# A nanobody against a mycobacterial DUF732 protein

How do you grip a surface where greasy and polar side chains sit side by side? Our target, a DUF732 domain-containing protein from Mycobacteriaceae, offers a mostly helical site that mixes leucines and valines with histidine, arginine, threonine and asparagine. A binder has to cover the hydrocarbon without stranding the polar groups.

Here is the target: MFSRLTTASAIVAAALGSTLALSTGTATASPAQDEQFANILTQLDIPHESPEQAATLGNHICRLLAENGAAGPNPVPVVRGVVTTLTNGGLEKGQAVQVMRASAAIYCPQFGSVMGR

And here is the starting nanobody: QVQLVESGGGLVQAGGSLRLSCAASGFTISGPVMAWYRQAPGKEREWVAAIITPISSTKYADSVKGRFTISRDNAKNTVYLQMNSLKPEDTAVYYCYVDDFDDYWGQGTQVTVSA

Predicted structure:
Amino acid sequence: MFSRLTTASAIVAAALGSTLALSTGTATASPAQDEQFANILTQLDIPHESPEQAATLGNHICRLLAENGAAGPNPVPVVRGVVTTLTNGGLEKGQAVQVMRASAAIYCPQFGSVMGR
Amino acid sequence: QVQLVESGGGLVQAGGSLRLSCAASGFTISGPVMAWYRQAPGKEREWVAAIITPISSTKYADSVKGRFTISRDNAKNTVYLQMNSLKPEDTAVYYCYVDDFDDYWGQGTQVTVSA
């Protein structure tokens, strides 16, 4: 696939960089996403040194969700297991749930639908 | 083979200090949570301290706050528990624990604090 878009000529495909591929913000983390996640950790009273360190936690949570089958037929044990991992690190259960939800919403939105409904 | 190996335990007088180490073998510790647990004879295993490694967030049981410090080497694969102002009630087997969704436990190291 491909293509481009070049800067000006646009193509069905490059805007792709713009309309089809379309909307910026394909699934790659960005500084704005990292600041958003770090702000959520701050609101939850969870210490962190930088937006980049916060993002590392968010990406770890997404890895755990993906590797343990959150997209599969039985996601509830996976979601519960991630919450348990975080509470084993000293978070309160409410903090752990919100950190996991924020991680999914920002870094792995394909798991957003399994986060508590 | 995944192994966690504790070291640094031993016999110490009350008021003394010990530093426990936990090193991973057979994998890089990539789990977001590392912790120490302890079990005294005839008691249930209890959580002592934990670190959420990506953000260096630490938490402690009330019984050890101010005396114990959990930390991780920047080179990763090793977690430490610095234990100061030790008391006889700190006598226990100390277990290293890694939570990467799966649980990994070390075999434990004995700490004995004499009066």
């Amino acid at each position: 696939m491909f293509s481009r878009l070049t800067t000006a000529s646009a193509i069905v495909a490059a805007a792709l960089g713009s309309t089809l591929a379309l909307s910026t913000g394909t699934a790659t983390a960005s500084p704005a996403q990292d600041e958003q996640f770090a702000n959520i950790l701050t609101q939850l009273d969870i210490p962190h040194e930088s937006p980049e360190q916060a993002a590392t936690l968010g990406n770890h949570i997404c890895r755990l969700l993906a590797e343990n089958g959150a997209a599969g037929p039985n996601p509830v044990p996976v979601v519960r297991g991630v919450v348990t991992t975080l509470t084993n690190g000293g978070l309160e259960k409410g903090q752990a749930v919100q950190v996991m939800r924020a991680s999914a919403a920002i870094y792995c939105p394909q798991f957003g639908s399994v986060m508590g409904r | 083979q995944v192994q966690l190996v504790e070291s640094g335990g031993g016999l110490v007088q009350a008021g003394g200090s010990l530093r426990l180490s936990c090193a991973a073998s057979g994998f890089t510790i990539s789990g977001p949570v590392m912790a120490w647990y302890r079990q005294a004879p005839g008691k249930e295993r209890e959580w002592v301290a934990a670190i959420i490694t990506p953000i260096s967030s630490t938490k402690y049981a009330d019984s050890v706050k101010g005396r114990f410090t959990i930390s991780r080497d920047n080179a990763k694969n090793t977690v430490y528990l610095q234990m100061n102002s030790l008391k006889p009630e700190d006598t226990a087997v100390y277990y290293c624990y890694v939570d990467d969704f799966d649980d990994y436990w070390g075999q434990g190291t004995q700490v004995t604090v004499s009066a």

Structures and outcomes alike are computed, not measured, with each mutation's effect inferred from a prediction of the complex. Both chains are numbered sequentially, without antibody numbering conventions. Every step mutates the nanobody and is compared with the running best, initially the starting design.

## Asp99→Tyr

We begin in CDR3, where Asp99 hydrogen-bonds to target Thr85 and Asn88, and we put in tyrosine. The modelled interaction gets much weaker, so aspartate stays. The ring still lies against Thr85, but both hydrogen bonds are gone, as is one from nanobody Trp47 to the backbone of target Asn88. This spot probably needs a compact hydrogen-bond acceptor.

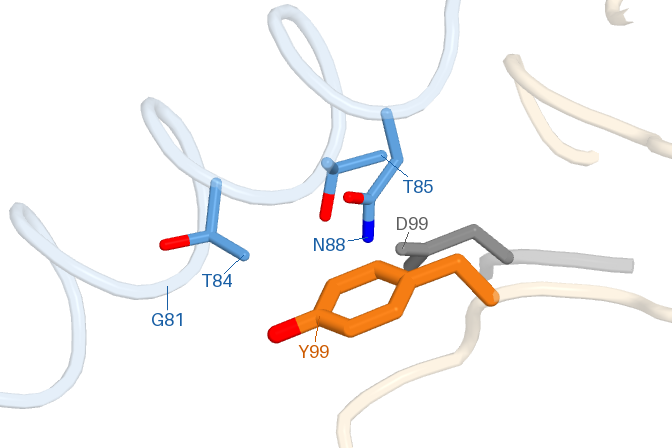
Asp99→Tyr near target Thr85 and Asn88, with the old side chain gray, the new one orange and target residues blue. The close-ups each come from a single predicted structure, whose polar contacts are dashed; the text goes by what most predictions agree on, which may be fewer bonds.

## Pro32→Ser

Pro32, in CDR1, rests against target Leu64. With serine there, the design is expected to be a far weaker binder, and we discard it. Serine only grazes target His60, and the pose shifts: some polar contacts appear elsewhere, but nanobody Val33 leaves target Asn88 and Gly89. A small polar residue seems a poor partner for the leucine.

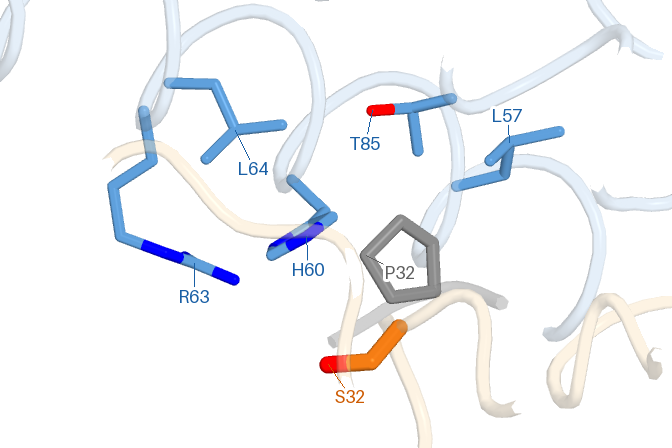
Pro32→Ser with target His60, Arg63 and Leu64.

## Ser30→Asn/Pro32→Leu

Now we change two CDR1 residues: Ser30, which makes a backbone hydrogen bond to target Arg63, and Pro32, the neighbour of target Leu64. The pair scores below the running best and is dropped. Leu32 reaches target His60, Leu64 and Thr85, while the backbone bond at position 30 moves to His60. This step alone cannot tell us which mutation is responsible.

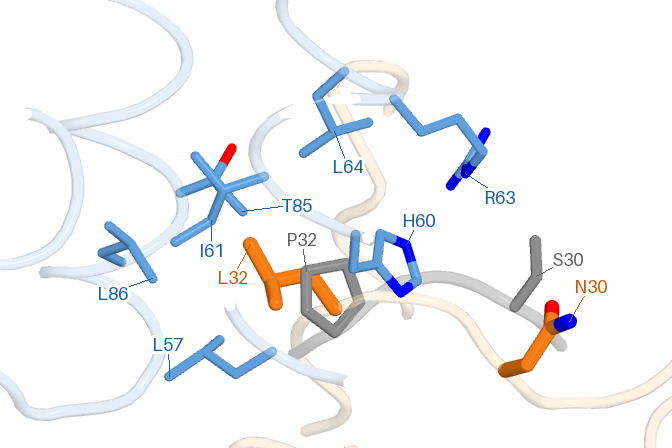
Ser30→Asn/Pro32→Leu with target His60, Arg63, Leu64 and Thr85.

## Tyr97→Gly

Tyr97, in CDR3, both leans on target Asn88 and hydrogen-bonds to it. Removing its side chain is predicted to diminish binding, so we keep tyrosine. Glycine makes no lasting contact, and nanobody Val33 and Trp47 lose Asn88 too, while Asp99 loses its hydrogen bond to target Thr85. The tyrosine may help hold this polar cluster together.

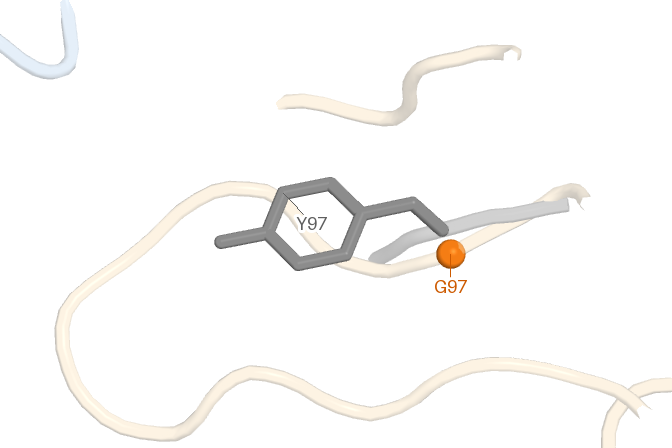
Tyr97→Gly, with the old binder laid onto the new pose and no target residue near enough to draw.

## Ser30→Ile/Tyr97→Asp

Here we replace both Ser30, with its backbone bond to target Arg63, and Tyr97, the partner of target Asn88. The modelled interaction weakens, and neither mutation is kept. Ile30 merely brushes target His60, Asp97 finds no steady partner, and nanobody Asp100 loses its salt bridge to Arg63. Aspartate may be too short to stand in for tyrosine, though either mutation could be the cause.

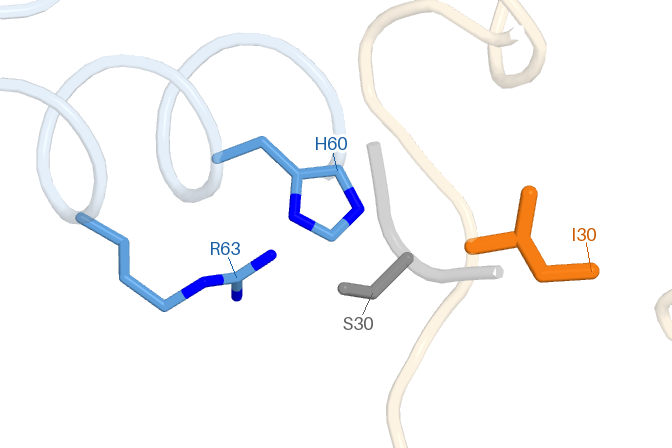
Ser30→Ile, one mutation of the pair, with target His60 and Arg63.

## Ala50→Leu/Phe101→Leu

Ala50, in CDR2, sits against target Gly89, and Phe101, in CDR3, covers target Asn68, Val78, Gly81 and Val82. Both become leucine. This variant scores far below the running best and is set aside. The prediction cannot place it reliably on the target, so we have no contacts to interpret. Crowding at Gly89 is conceivable, but we cannot separate the two mutations.

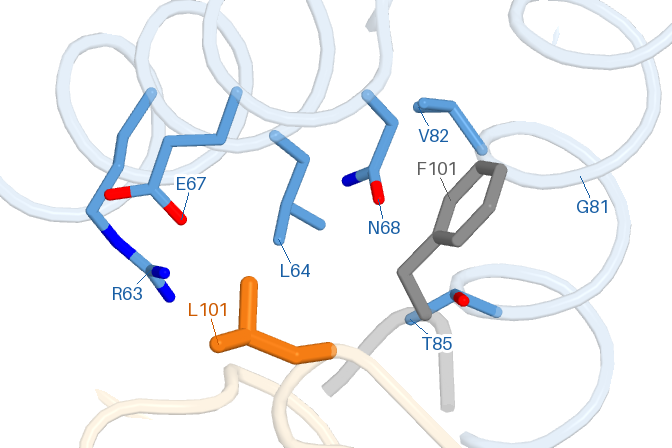
Phe101→Leu, with the variant laid onto the earlier design's pose near target Asn68, Gly81 and Val82.

## Pro32→Leu

We return to Pro32 and its contact with target Leu64, this time introducing leucine alone. The result is expected to be a stronger binder and becomes the running best. Leu32 spans target His60, Leu64, Thr85 and Leu86, and nanobody Asp100 gains a hydrogen bond to His60. The larger nonpolar side chain probably fills this patch well enough to outweigh a few lost contacts, including Trp47's bond to target Asn88. We can also infer that Asn30 was the liability in the earlier pairing with Leu32.

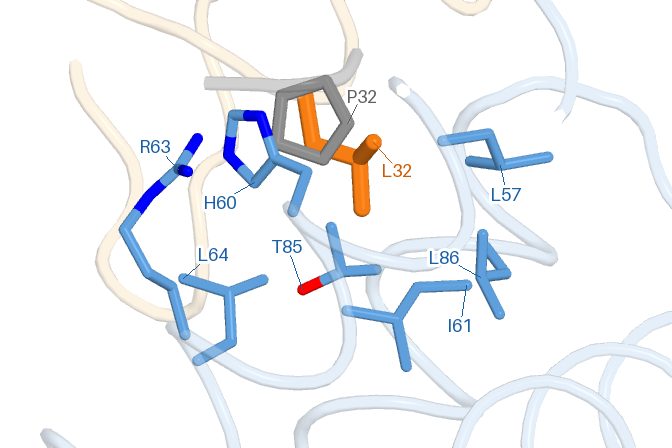
Pro32→Leu with target His60, Leu64, Thr85 and Leu86.

## Pro54→Gln

In CDR2, Pro54 lies against target Thr56 and Leu57. Glutamine here is predicted to diminish binding, so proline remains. Yet Gln54 keeps both contacts and adds a hydrogen bond to target His60, while nanobody Tyr97 loses its bond to target Asn88. That distant loss may matter, or proline's rigidity may be worth more than a new hydrogen bond.

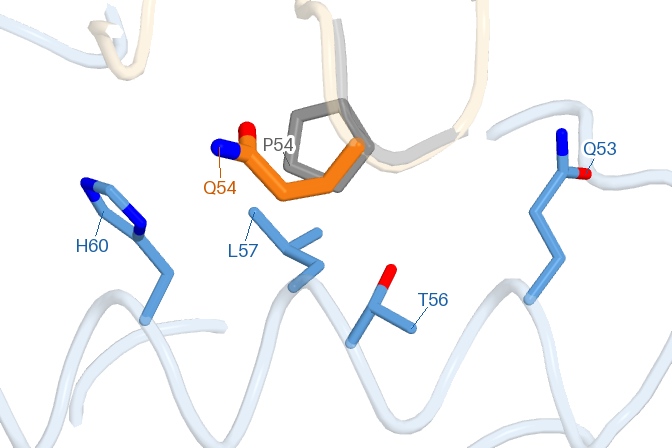
Pro54→Gln with target Thr56, Leu57 and His60.

## Val33→Ile/Tyr97→Phe

Val33, in CDR1, touches target Thr85 and Gly89, and Tyr97 hydrogen-bonds to target Asn88. We add a methyl group to one and take the hydroxyl off the other. The modelled interaction gets much weaker, and we reject the pair. Ile33 keeps the same neighbours and Phe97 still touches Asn88, but it cannot make the hydrogen bond. That fits the other mutations at 97, although crowding by isoleucine may contribute.

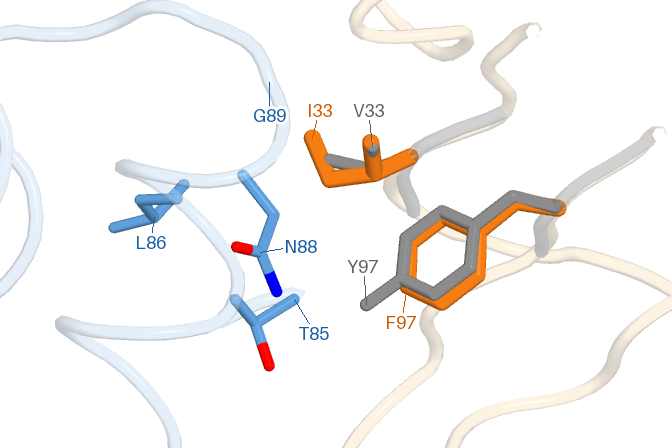
Val33→Ile/Tyr97→Phe with target Thr85, Asn88 and Gly89.

## Asp100→Asn

Asp100, in CDR3, hydrogen-bonds to target His60. Swapping its carboxylate for an amide gives a design that scores far below the running best, so aspartate stays. The hydrogen bond survives, and the contacts do not explain the drop. Charge is a plausible reason, since target Arg63 is nearby and pairs with Asp100 in several other models.

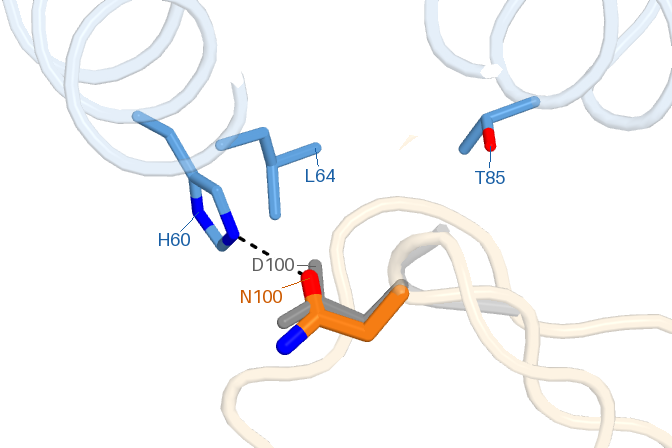
Asp100→Asn with target His60, Leu64 and Thr85.

## Ile29→Asn

Ile29, in CDR1, has no consistent contact with the target. Asparagine in its place is predicted to boost binding, and we carry it forward with Leu32. Asn29 settles against target Arg63, and nanobody Asp100 regains its salt bridge to that arginine. The mutation may let the loop sit in a way that favors this charge pair.

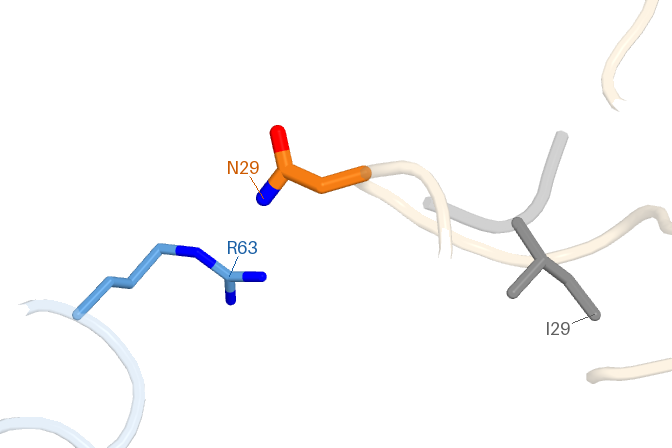
Ile29→Asn near target Arg63, with the old binder laid onto the new pose.

## Ile55→Tyr

Ile55, in CDR2, nestles among target His48, Gln53 and Leu57. The tyrosine variant is expected to be a weaker binder and is not adopted. Its ring leaves all three for target Glu49, and neighbouring Pro54 comes away from target Thr56 and Leu57. The niche appears too small for this aromatic side chain.

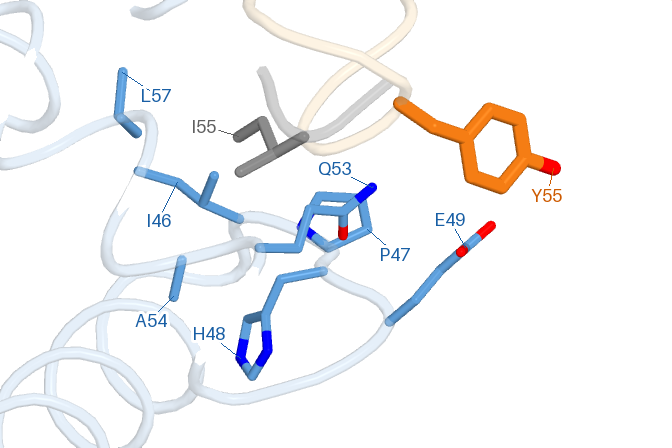
Ile55→Tyr with target His48, Glu49, Gln53 and Leu57.

## Asn29→Tyr/Val33→Thr

Next we alter Asn29, beside target Arg63, and Val33, on target Thr85 and Gly89. Predicted binding is essentially unchanged, so the running best stands. Tyr29 still touches Arg63, and Thr33 hydrogen-bonds to the backbone of Thr85, but nanobody Asp100 loses its salt bridge. Gains and losses may cancel, or both mutations may be neutral.

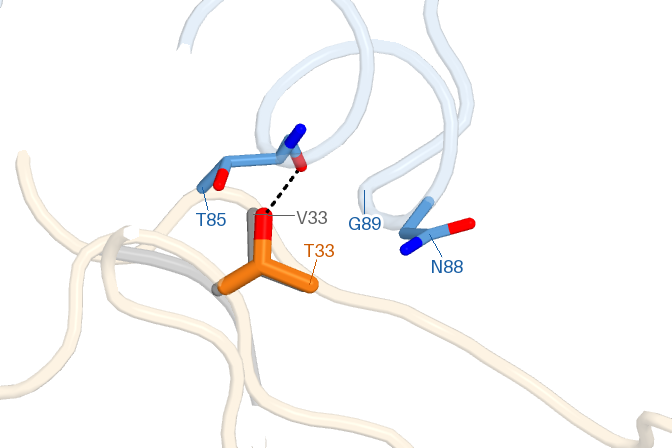
Val33→Thr, one mutation of the pair, with target Thr85, Asn88 and Gly89.

## Phe101→Ile

Phe101 covers target Asn68, Val78, Gly81 and Val82, and its backbone hydrogen-bonds to target Thr85. Isoleucine scores about level with it, and we retain phenylalanine. Ile101 trades Val78 for target Leu64 and preserves the rest, backbone bond included. Apparently this patch accepts a bulky nonpolar residue without requiring a ring.

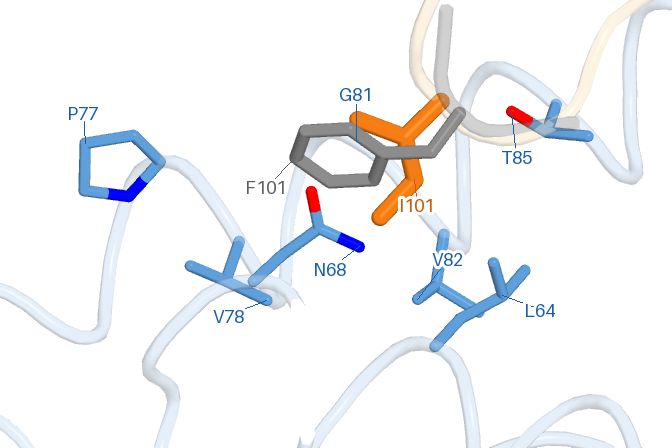
Phe101→Ile with target Leu64, Asn68, Val78, Gly81 and Val82.

## Pro54→Leu

Back at Pro54, on target Thr56 and Leu57, we try leucine. The modelled interaction gets weaker, and proline again stays. Leu54 exchanges Thr56 for target His60; elsewhere, nanobody Leu32 loses target Leu86 and Asp100 loses its salt bridge. With both a polar and a nonpolar replacement falling short, proline's hold on the loop's shape is a likely explanation.

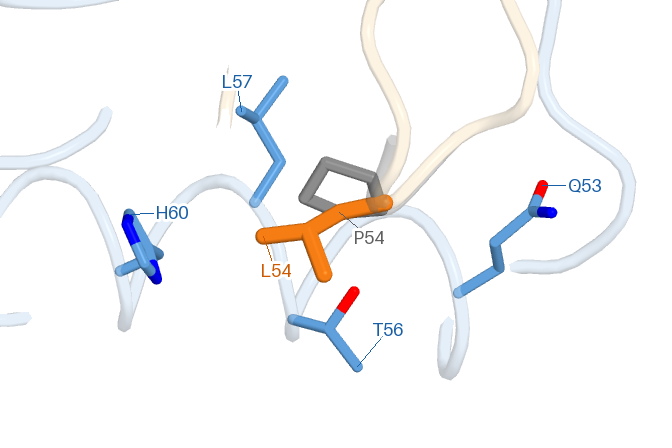
Pro54→Leu with target Thr56, Leu57 and His60.

## Gly31→Ser/Ser56→Asn

Gly31, in CDR1, only skims target His60, and Ser56, in CDR2, only skims target Gln53. Changing them together is predicted to boost binding, and both mutations are kept. The new residues remain just as peripheral. However, nanobody Trp47 recovers its hydrogen bond to the backbone of target Asn88 and touches Gly90, while Pro54 gains a backbone bond to target Thr56. The effect is probably indirect, and we cannot credit either mutation alone.

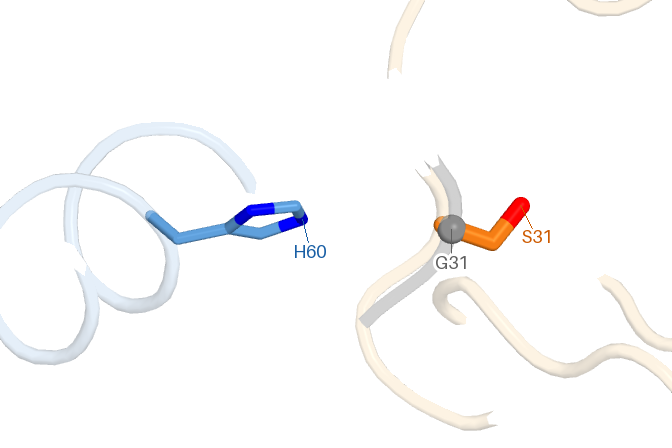
Gly31→Ser, one mutation of the pair, with target His60.

## The resulting design

The best design overall carries Ile29→Asn/Gly31→Ser/Pro32→Leu/Ser56→Asn. It is expected to be a much stronger binder than the starting nanobody, and its interface is predicted with confidence.

Its sequence is: QVQLVESGGGLVQAGGSLRLSCAASGFTNSSLVMAWYRQAPGKEREWVAAIITPINSTKYADSVKGRFTISRDNAKNTVYLQMNSLKPEDTAVYYCYVDDFDDYWGQGTQVTVSA

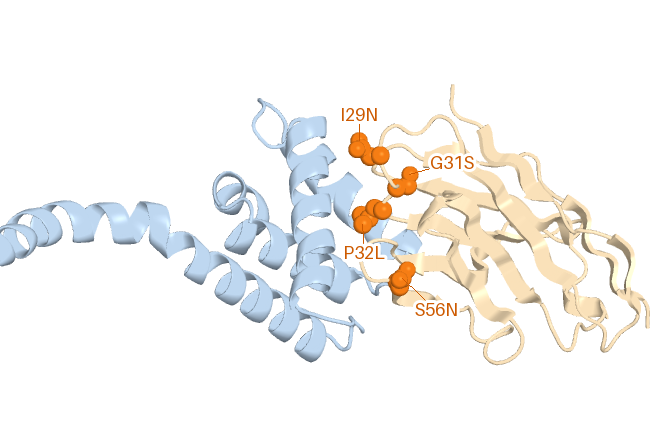
The whole final complex, with the target pale blue, the binder pale orange and side chains that differ from the start as orange spheres.

## What this target wants

The predictions favor nonpolar side chains of the right size on the binder: leucine at 32 against target Leu64 and Leu86, isoleucine at 55 beside target Leu57, and phenylalanine or isoleucine at 101 over target Gly81 and Val82. Binder Val33, Ala50 and Ile52 cover target Gly89, though none was tested alone.

They also favor specific polar partners. Binder Tyr97 and Asp99 supply the hydrogen bonds around target Thr85 and Asn88, and a negatively charged Asp100 faces target His60 and Arg63. For the surrounding loops, they prefer Asn29, Ser30 and Pro54, plus Ser31 and Asn56 as a pair.

They argue against serine at 32, tyrosine at 55 or 99, neutralizing Asp100, replacing Pro54 and stripping Tyr97 of its side chain. Even a mutation that adds a hydrogen bond can lower predicted binding, so the models favor judging each one across the whole interface.